Editing an antibody Fv against the mRNA interferase RelE/StbE

The target was the mRNA interferase RelE/StbE from Chromatiaceae, possibly a single domain of it: MAHYQLKLHKDAAKFLRSLPARMRDRVRDKLDMLMDNPHDMQRLDVKPMVGENGLWRLRVGSIRLIYEVQEHYLVIYVVTAGNRGDVYKKRG

The starting antibody Fv was: VH: EVKLQESGGGLVQPGGSMKLSCVASGFTFSNAWMSWVRQSPEKGLEWVAEIQNKRNNYATHYAESVKGKFIISRDDSKSRLYLQMNSLRAEDTGIYYCVLNGKGPEEPSYWGQGTSVTVSS VL: DIQLTQSPAFMAASPGEKVTITCSVSSSVSTDLLHWYQQKSETSPKPWIYGASNLVSGVPVRFSGSGSGTSYSLTISSMEAEDAATYYCQQLQSYPLTFGGGTKLEIK

Residues are numbered sequentially along each chain, without an antibody numbering scheme. All structures and outcomes here came from computational prediction rather than experiment.

The site centered on a target helix carrying Arg22, Met23, Arg26, Asp29 and Asp36, beside a loop containing Gly61 and Ser62. Target Arg22 formed a salt bridge with heavy-chain Glu50 and lay against heavy-chain Trp33 and light-chain Tyr95 and Leu97. The heavy chain extended along the helix, while light-chain CDR-L1 met target Met23 and the loop. Each candidate was built on, and compared with, the best design so far, called the parent.

Light-chain D32K made predicted binding far weaker. Light-chain Asp32 had rested against target Gly61 and Ser62, hydrogen bonding to the serine's side chain and backbone. Lysine gave no reliable pose, so its contacts could not be read. A positive group that cannot accept hydrogen bonds probably suited this arginine-flanked loop poorly. The parent was kept.

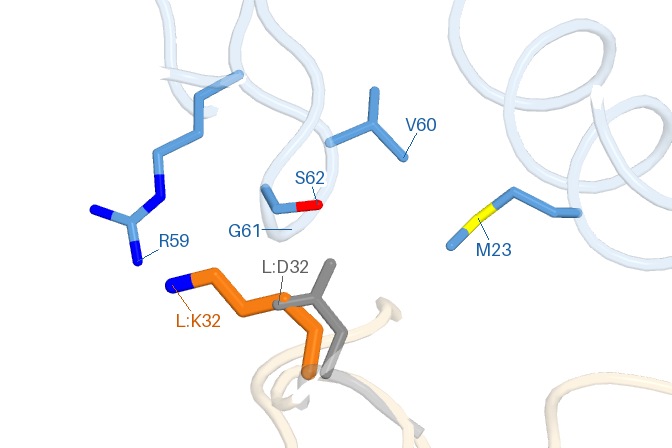
Light-chain D32K, overlaid on the parent's pose near target Gly61 and Ser62, with the old side chain gray, the new one orange and target residues blue. Only one of the repeated predictions is pictured each time, with dashes for its possible hydrogen bonds; the text follows the consensus of the predictions, so the two can differ.

Light-chain S30H ranked better. The serine in CDR-L1 had only grazed target Ser62, whereas histidine packed against target Met23, as light-chain Asp32 now did too. Heavy-chain Arg55 lost its packing with target Asp32, and light-chain Asp32 with target Gly61, but covering the hydrophobic methionine plausibly outweighed that. This candidate became the parent.

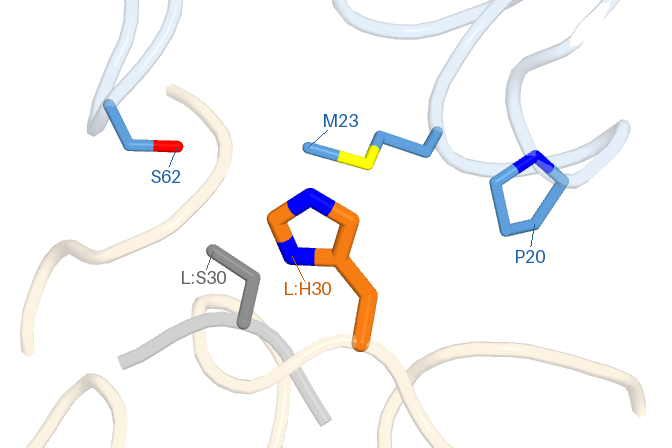
Light-chain S30H beside target Pro20, Met23 and Ser62.

With light-chain L92I, predicted affinity was about the same. This CDR-L3 position held target Arg22 through a backbone hydrogen bond, which isoleucine preserved. Added packing against that arginine, and a hydrogen bond from heavy-chain Glu106 to the target Gly61 backbone, brought no clear benefit. The edit was not carried forward.

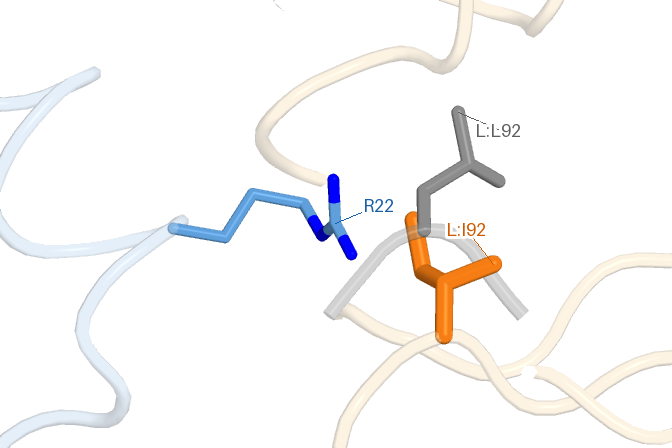
Light-chain L92I beside target Arg22.

Heavy-chain E106D + light-chain H30S was computed to be unfavorable. In CDR-H3, the glutamate had brushed target Gly61 and the shorter aspartate brushed target Arg59, both marginal contacts. Restoring serine removed the packing of light-chain positions 30 and 32 on target Met23. Undoing the earlier gain could explain the decline, though the aspartate may have contributed. The parent stayed.

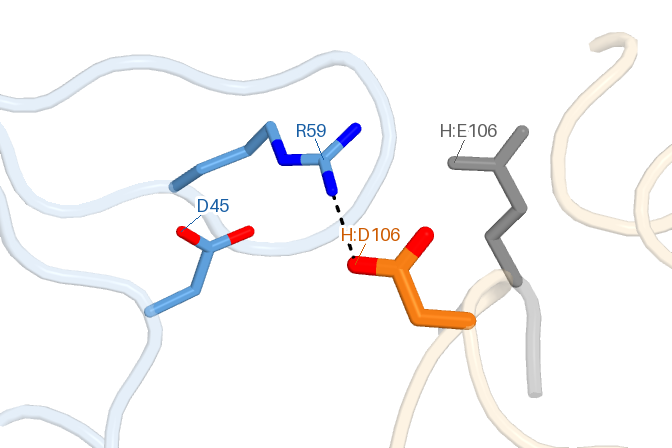
Heavy-chain E106D near target Asp45 and Arg59, with the parent overlaid on the new pose.

Light-chain D32Y + Y95W ranked far worse and was discarded. Tyrosine at 32 packed against target Gly61 and Ser62 and hydrogen bonded to target Arg84, but gave up the aspartate's bonds to Ser62. At 95 in CDR-L3, tryptophan lay against target Ala21 and Arg22, where tyrosine had made only light contact in this parent. The extra aromatic surface apparently did not repay the lost charge and polar bonds, although neither edit could be blamed alone.

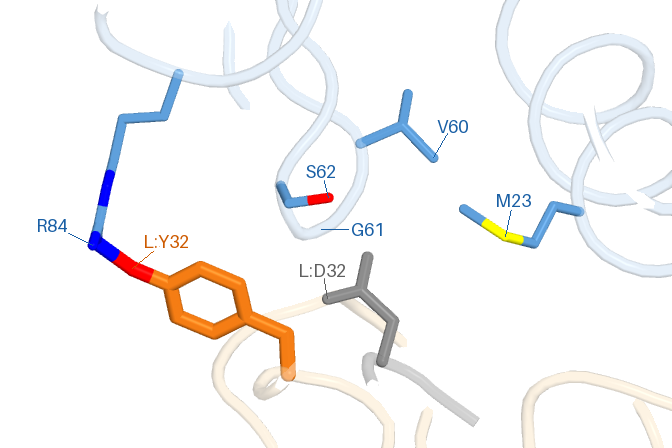
Light-chain D32Y among target Met23, Gly61, Ser62 and Arg84.

For heavy-chain G102L + light-chain L33F, predicted affinity was lower. Leucine gave CDR-H3 a backbone hydrogen bond to target Arg26 where glycine had no stable contact, and phenylalanine kept position 33 on target Met23. However, light-chain His30 and Asp32 came away from Met23, and light-chain Gln93 from target Pro20. The added bulk may have displaced these neighbors. Neither edit was retained.

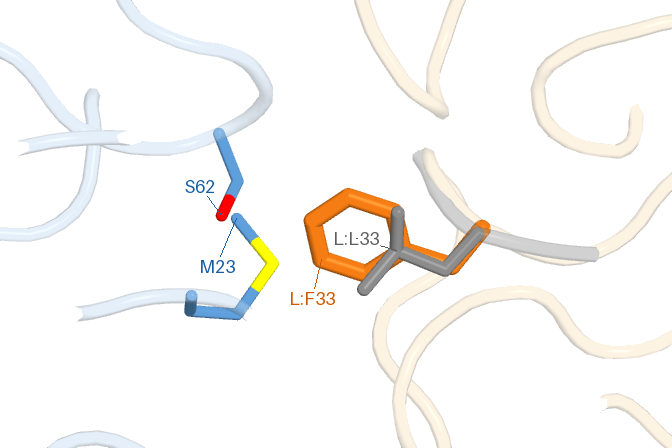
Light-chain L33F near target Met23 and Ser62, with the parent overlaid on the new pose.

Heavy-chain K103E strengthened predicted binding. This CDR-H3 lysine had formed a salt bridge with target Asp29 in the starting design, but in the parent it merely skimmed target Arg26. Glutamate lay loosely near target Arg26 and Lys30. Such faint contacts explained little, but replacing a positive charge with a negative one beside two basic residues probably helped. This became the new parent.

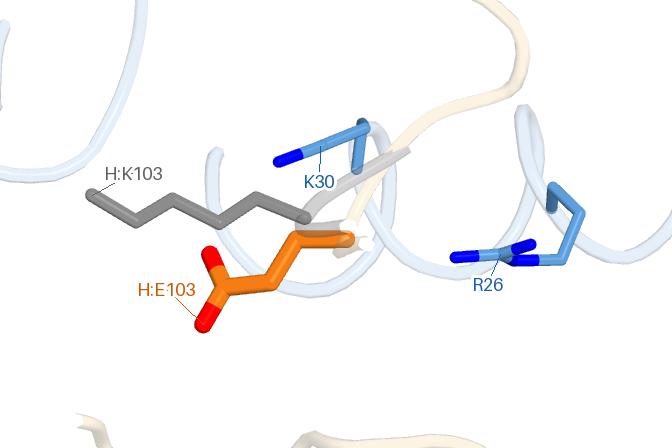
Heavy-chain K103E near target Arg26 and Lys30.

Heavy-chain E50D + light-chain Q93W was computed to be strongly unfavorable. The CDR-H2 glutamate had made the salt bridge to target Arg22, and the CDR-L3 glutamine had rested on target Pro20. No trustworthy pose emerged for the pair. Aspartate may have been too short to reach, or tryptophan too large to fit. The parent was unchanged.

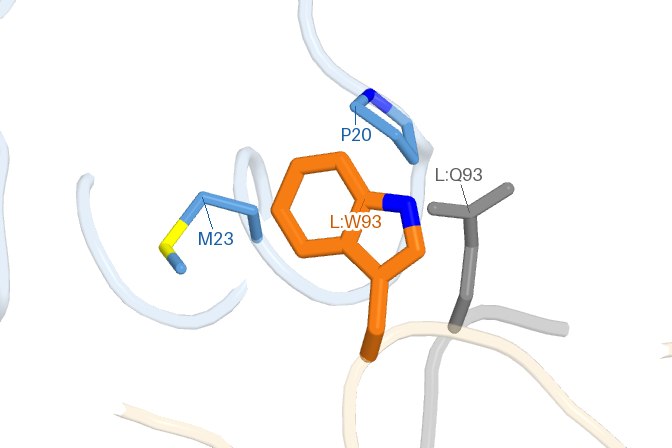
Light-chain Q93W near target Pro20 and Met23.

Light-chain L92Q left the ranking essentially level. Like leucine and isoleucine, glutamine kept the backbone hydrogen bond to target Arg22, suggesting that the main chain did the work here. The parent kept its leucine.

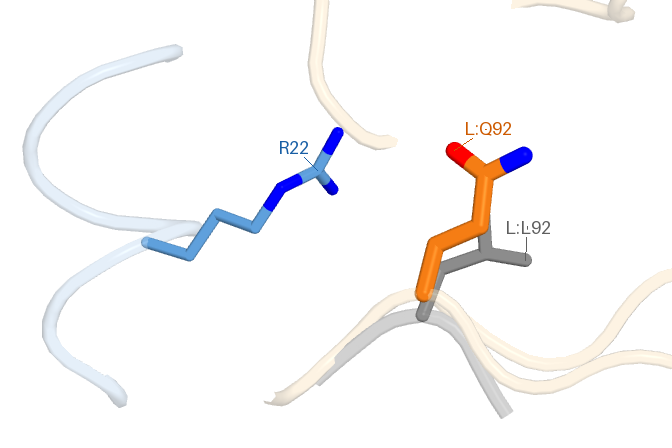
Light-chain L92Q beside target Arg22.

Predicted binding was much weaker with heavy-chain N101F + light-chain Y95N. In CDR-H3, phenylalanine lost the asparagine's backbone hydrogen bond to target Arg26. Light-chain Tyr95 had both packed against and hydrogen bonded to target Arg22, which its smaller replacement hardly reached. Heavy-chain Glu103 gained a salt bridge with Arg26, while light-chain Asp32 left target Met23. Loosening the hold on both arginines was a plausible cause, and the pair was dropped.

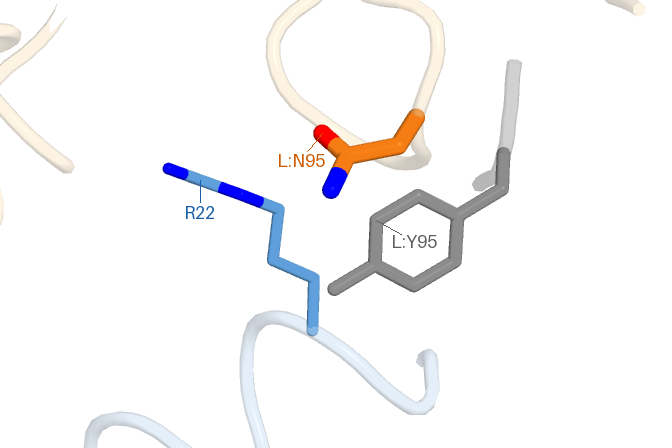
Light-chain Y95N beside target Arg22.

Heavy-chain G102R + P105V ranked worse and was set aside. In this parent, the CDR-H3 glycine made a backbone hydrogen bond to target Arg26, and the proline packed on target Met23 and Val60. Arginine made only glancing contact with Arg26, as did valine with target Gly61. Exchanging glycine and proline may have reshaped the loop, and the arginine also put like charges close together.

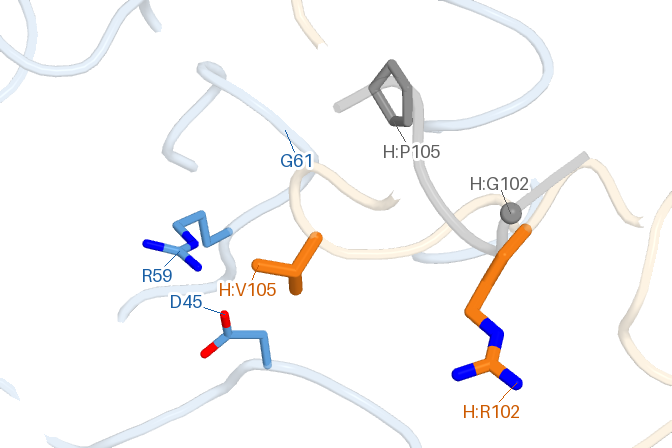
Heavy-chain G102R + P105V with target Asp45, Arg59 and Gly61, and the parent overlaid on the new pose.

Light-chain L33T + Y95D gave much lower predicted affinity. Threonine still packed on target Met23, though light-chain Asp32 no longer did. Aspartate at 95 scarcely met target Arg22, losing the tyrosine's packing and hydrogen bond. An opposite charge seemed a poor substitute for a ring that reached the arginine, although the threonine may have shared the cost. The parent remained.

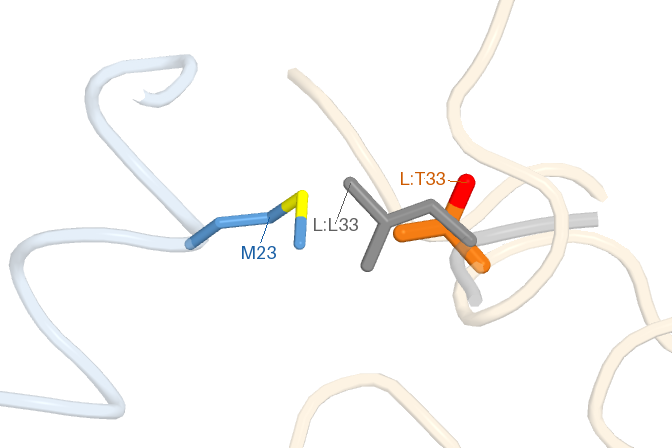
Light-chain L33T beside target Met23.

Heavy-chain R55Y was computed to be unfavorable. The CDR-H2 arginine had packed on target Asp32. Tyrosine kept that contact, added target Met33 and hydrogen bonded to target Asp36, while heavy-chain Asn31 and Trp33 gained packing on target Met33 and Asp29, respectively. These contacts did not explain the decline, but losing a positive charge near the aspartates might. Arginine was retained.

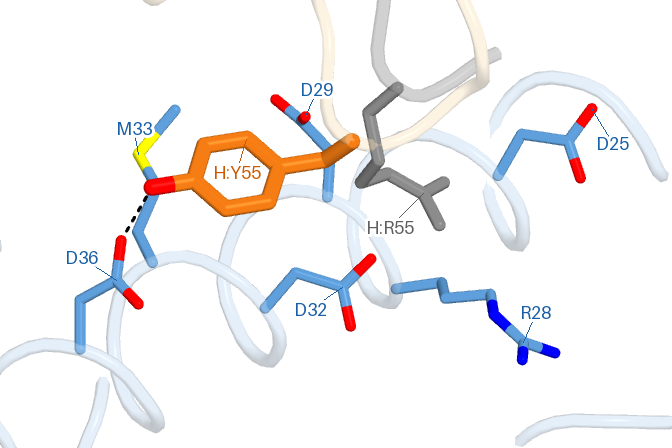
Heavy-chain R55Y near target Asp29, Asp32, Met33 and Asp36.

Light-chain D32N + Y95G ranked much worse. The neutral asparagine hydrogen bonded to target Ser62 and Asn83 but lost the aspartate's packing on target Met23 and Gly61. Glycine abandoned target Arg22, light-chain Leu92 lost its backbone bond to that arginine, and light-chain His30 left Met23. New packing elsewhere, including heavy-chain Glu106 on target Arg59, apparently could not compensate. The parent was kept.

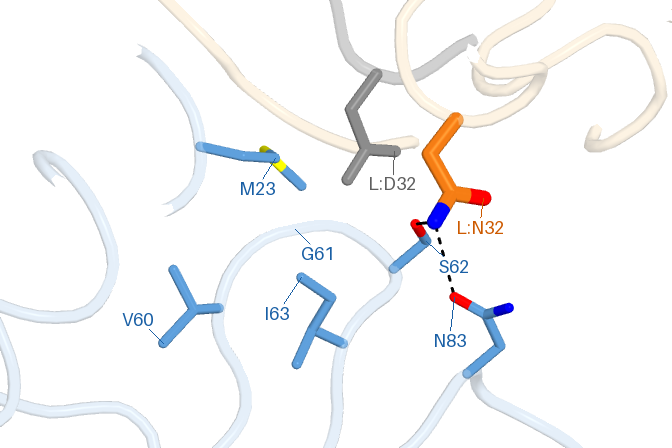
Light-chain D32N among target Met23, Gly61, Ser62 and Asn83.

With light-chain H30S + D32E, predicted affinity was higher. Serine gave up the histidine's packing on target Met23 and just brushed target Pro20. Glutamate traded the aspartate's hydrogen bonds to target Ser62 for one to target Asn83, packing against both. Light-chain Leu92 lost its bond to target Arg22, but heavy-chain Thr28 gained one to target Arg43, and heavy-chain Asn31 and Trp33 packed on target Met33 and Asp29. The longer acid may have let the Fv settle differently, though it was never tested alone. Both edits were carried forward.

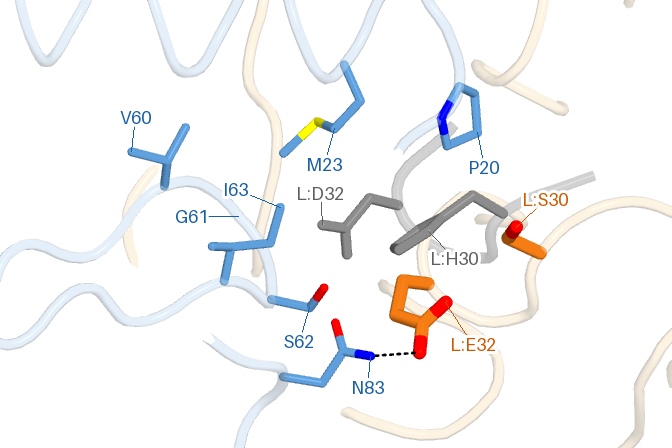
Light-chain H30S + D32E near target Pro20, Met23, Ser62 and Asn83.

That candidate was the best overall, ranking far better than the start with a confidently predicted interface. Since light-chain position 30 had returned to serine, it differed only by heavy-chain K103E + light-chain D32E: VH: EVKLQESGGGLVQPGGSMKLSCVASGFTFSNAWMSWVRQSPEKGLEWVAEIQNKRNNYATHYAESVKGKFIISRDDSKSRLYLQMNSLRAEDTGIYYCVLNGEGPEEPSYWGQGTSVTVSS VL: DIQLTQSPAFMAASPGEKVTITCSVSSSVSTELLHWYQQKSETSPKPWIYGASNLVSGVPVRFSGSGSGTSYSLTISSMEAEDAATYYCQQLQSYPLTFGGGTKLEIK

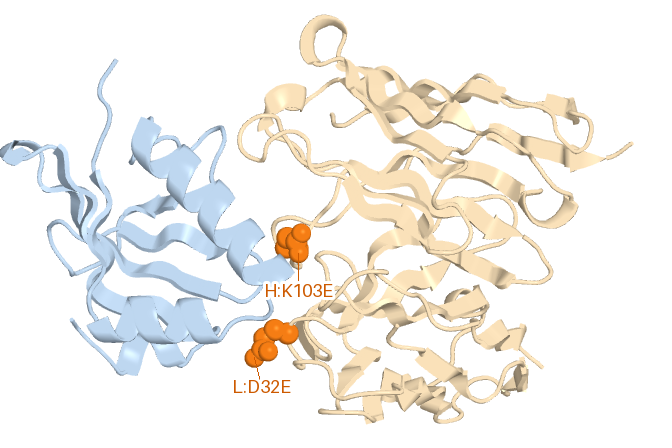
The final complex, with the target pale blue, the binder pale orange and side chains that differ from the start as orange spheres.

The predictions favored acidic side chains facing this target's basic residues. In the final model, heavy-chain Glu50 formed a salt bridge with target Arg22, Glu103 with target Arg22 and Arg26, Glu106 with target Arg59, Arg64 and Arg84, and Glu107 with target Lys30. They also favored an acid at light-chain 32, beside target Ser62 and Asn83. The target's acidic stretch suited different partners: heavy-chain Arg55 at Asp32 and Asp36, and hydrogen bonds from heavy-chain Trp33, Asn53 and Asn56 to Asp29.

The favored designs kept heavy-chain Trp33 and light-chain Tyr95 and Leu97 around target Arg22, and light-chain Leu33 on target Met23. Light-chain 92 tolerated both substitutions tried, while histidine at light-chain 30 helped in one setting but proved dispensable. The predictions argued against lysine at light-chain 32 or heavy-chain 103 and tyrosine at heavy-chain 55. On the less direct evidence of paired edits, they also discouraged replacing light-chain Tyr95, shortening heavy-chain Glu50, or adding bulk at heavy-chain 101 and 102.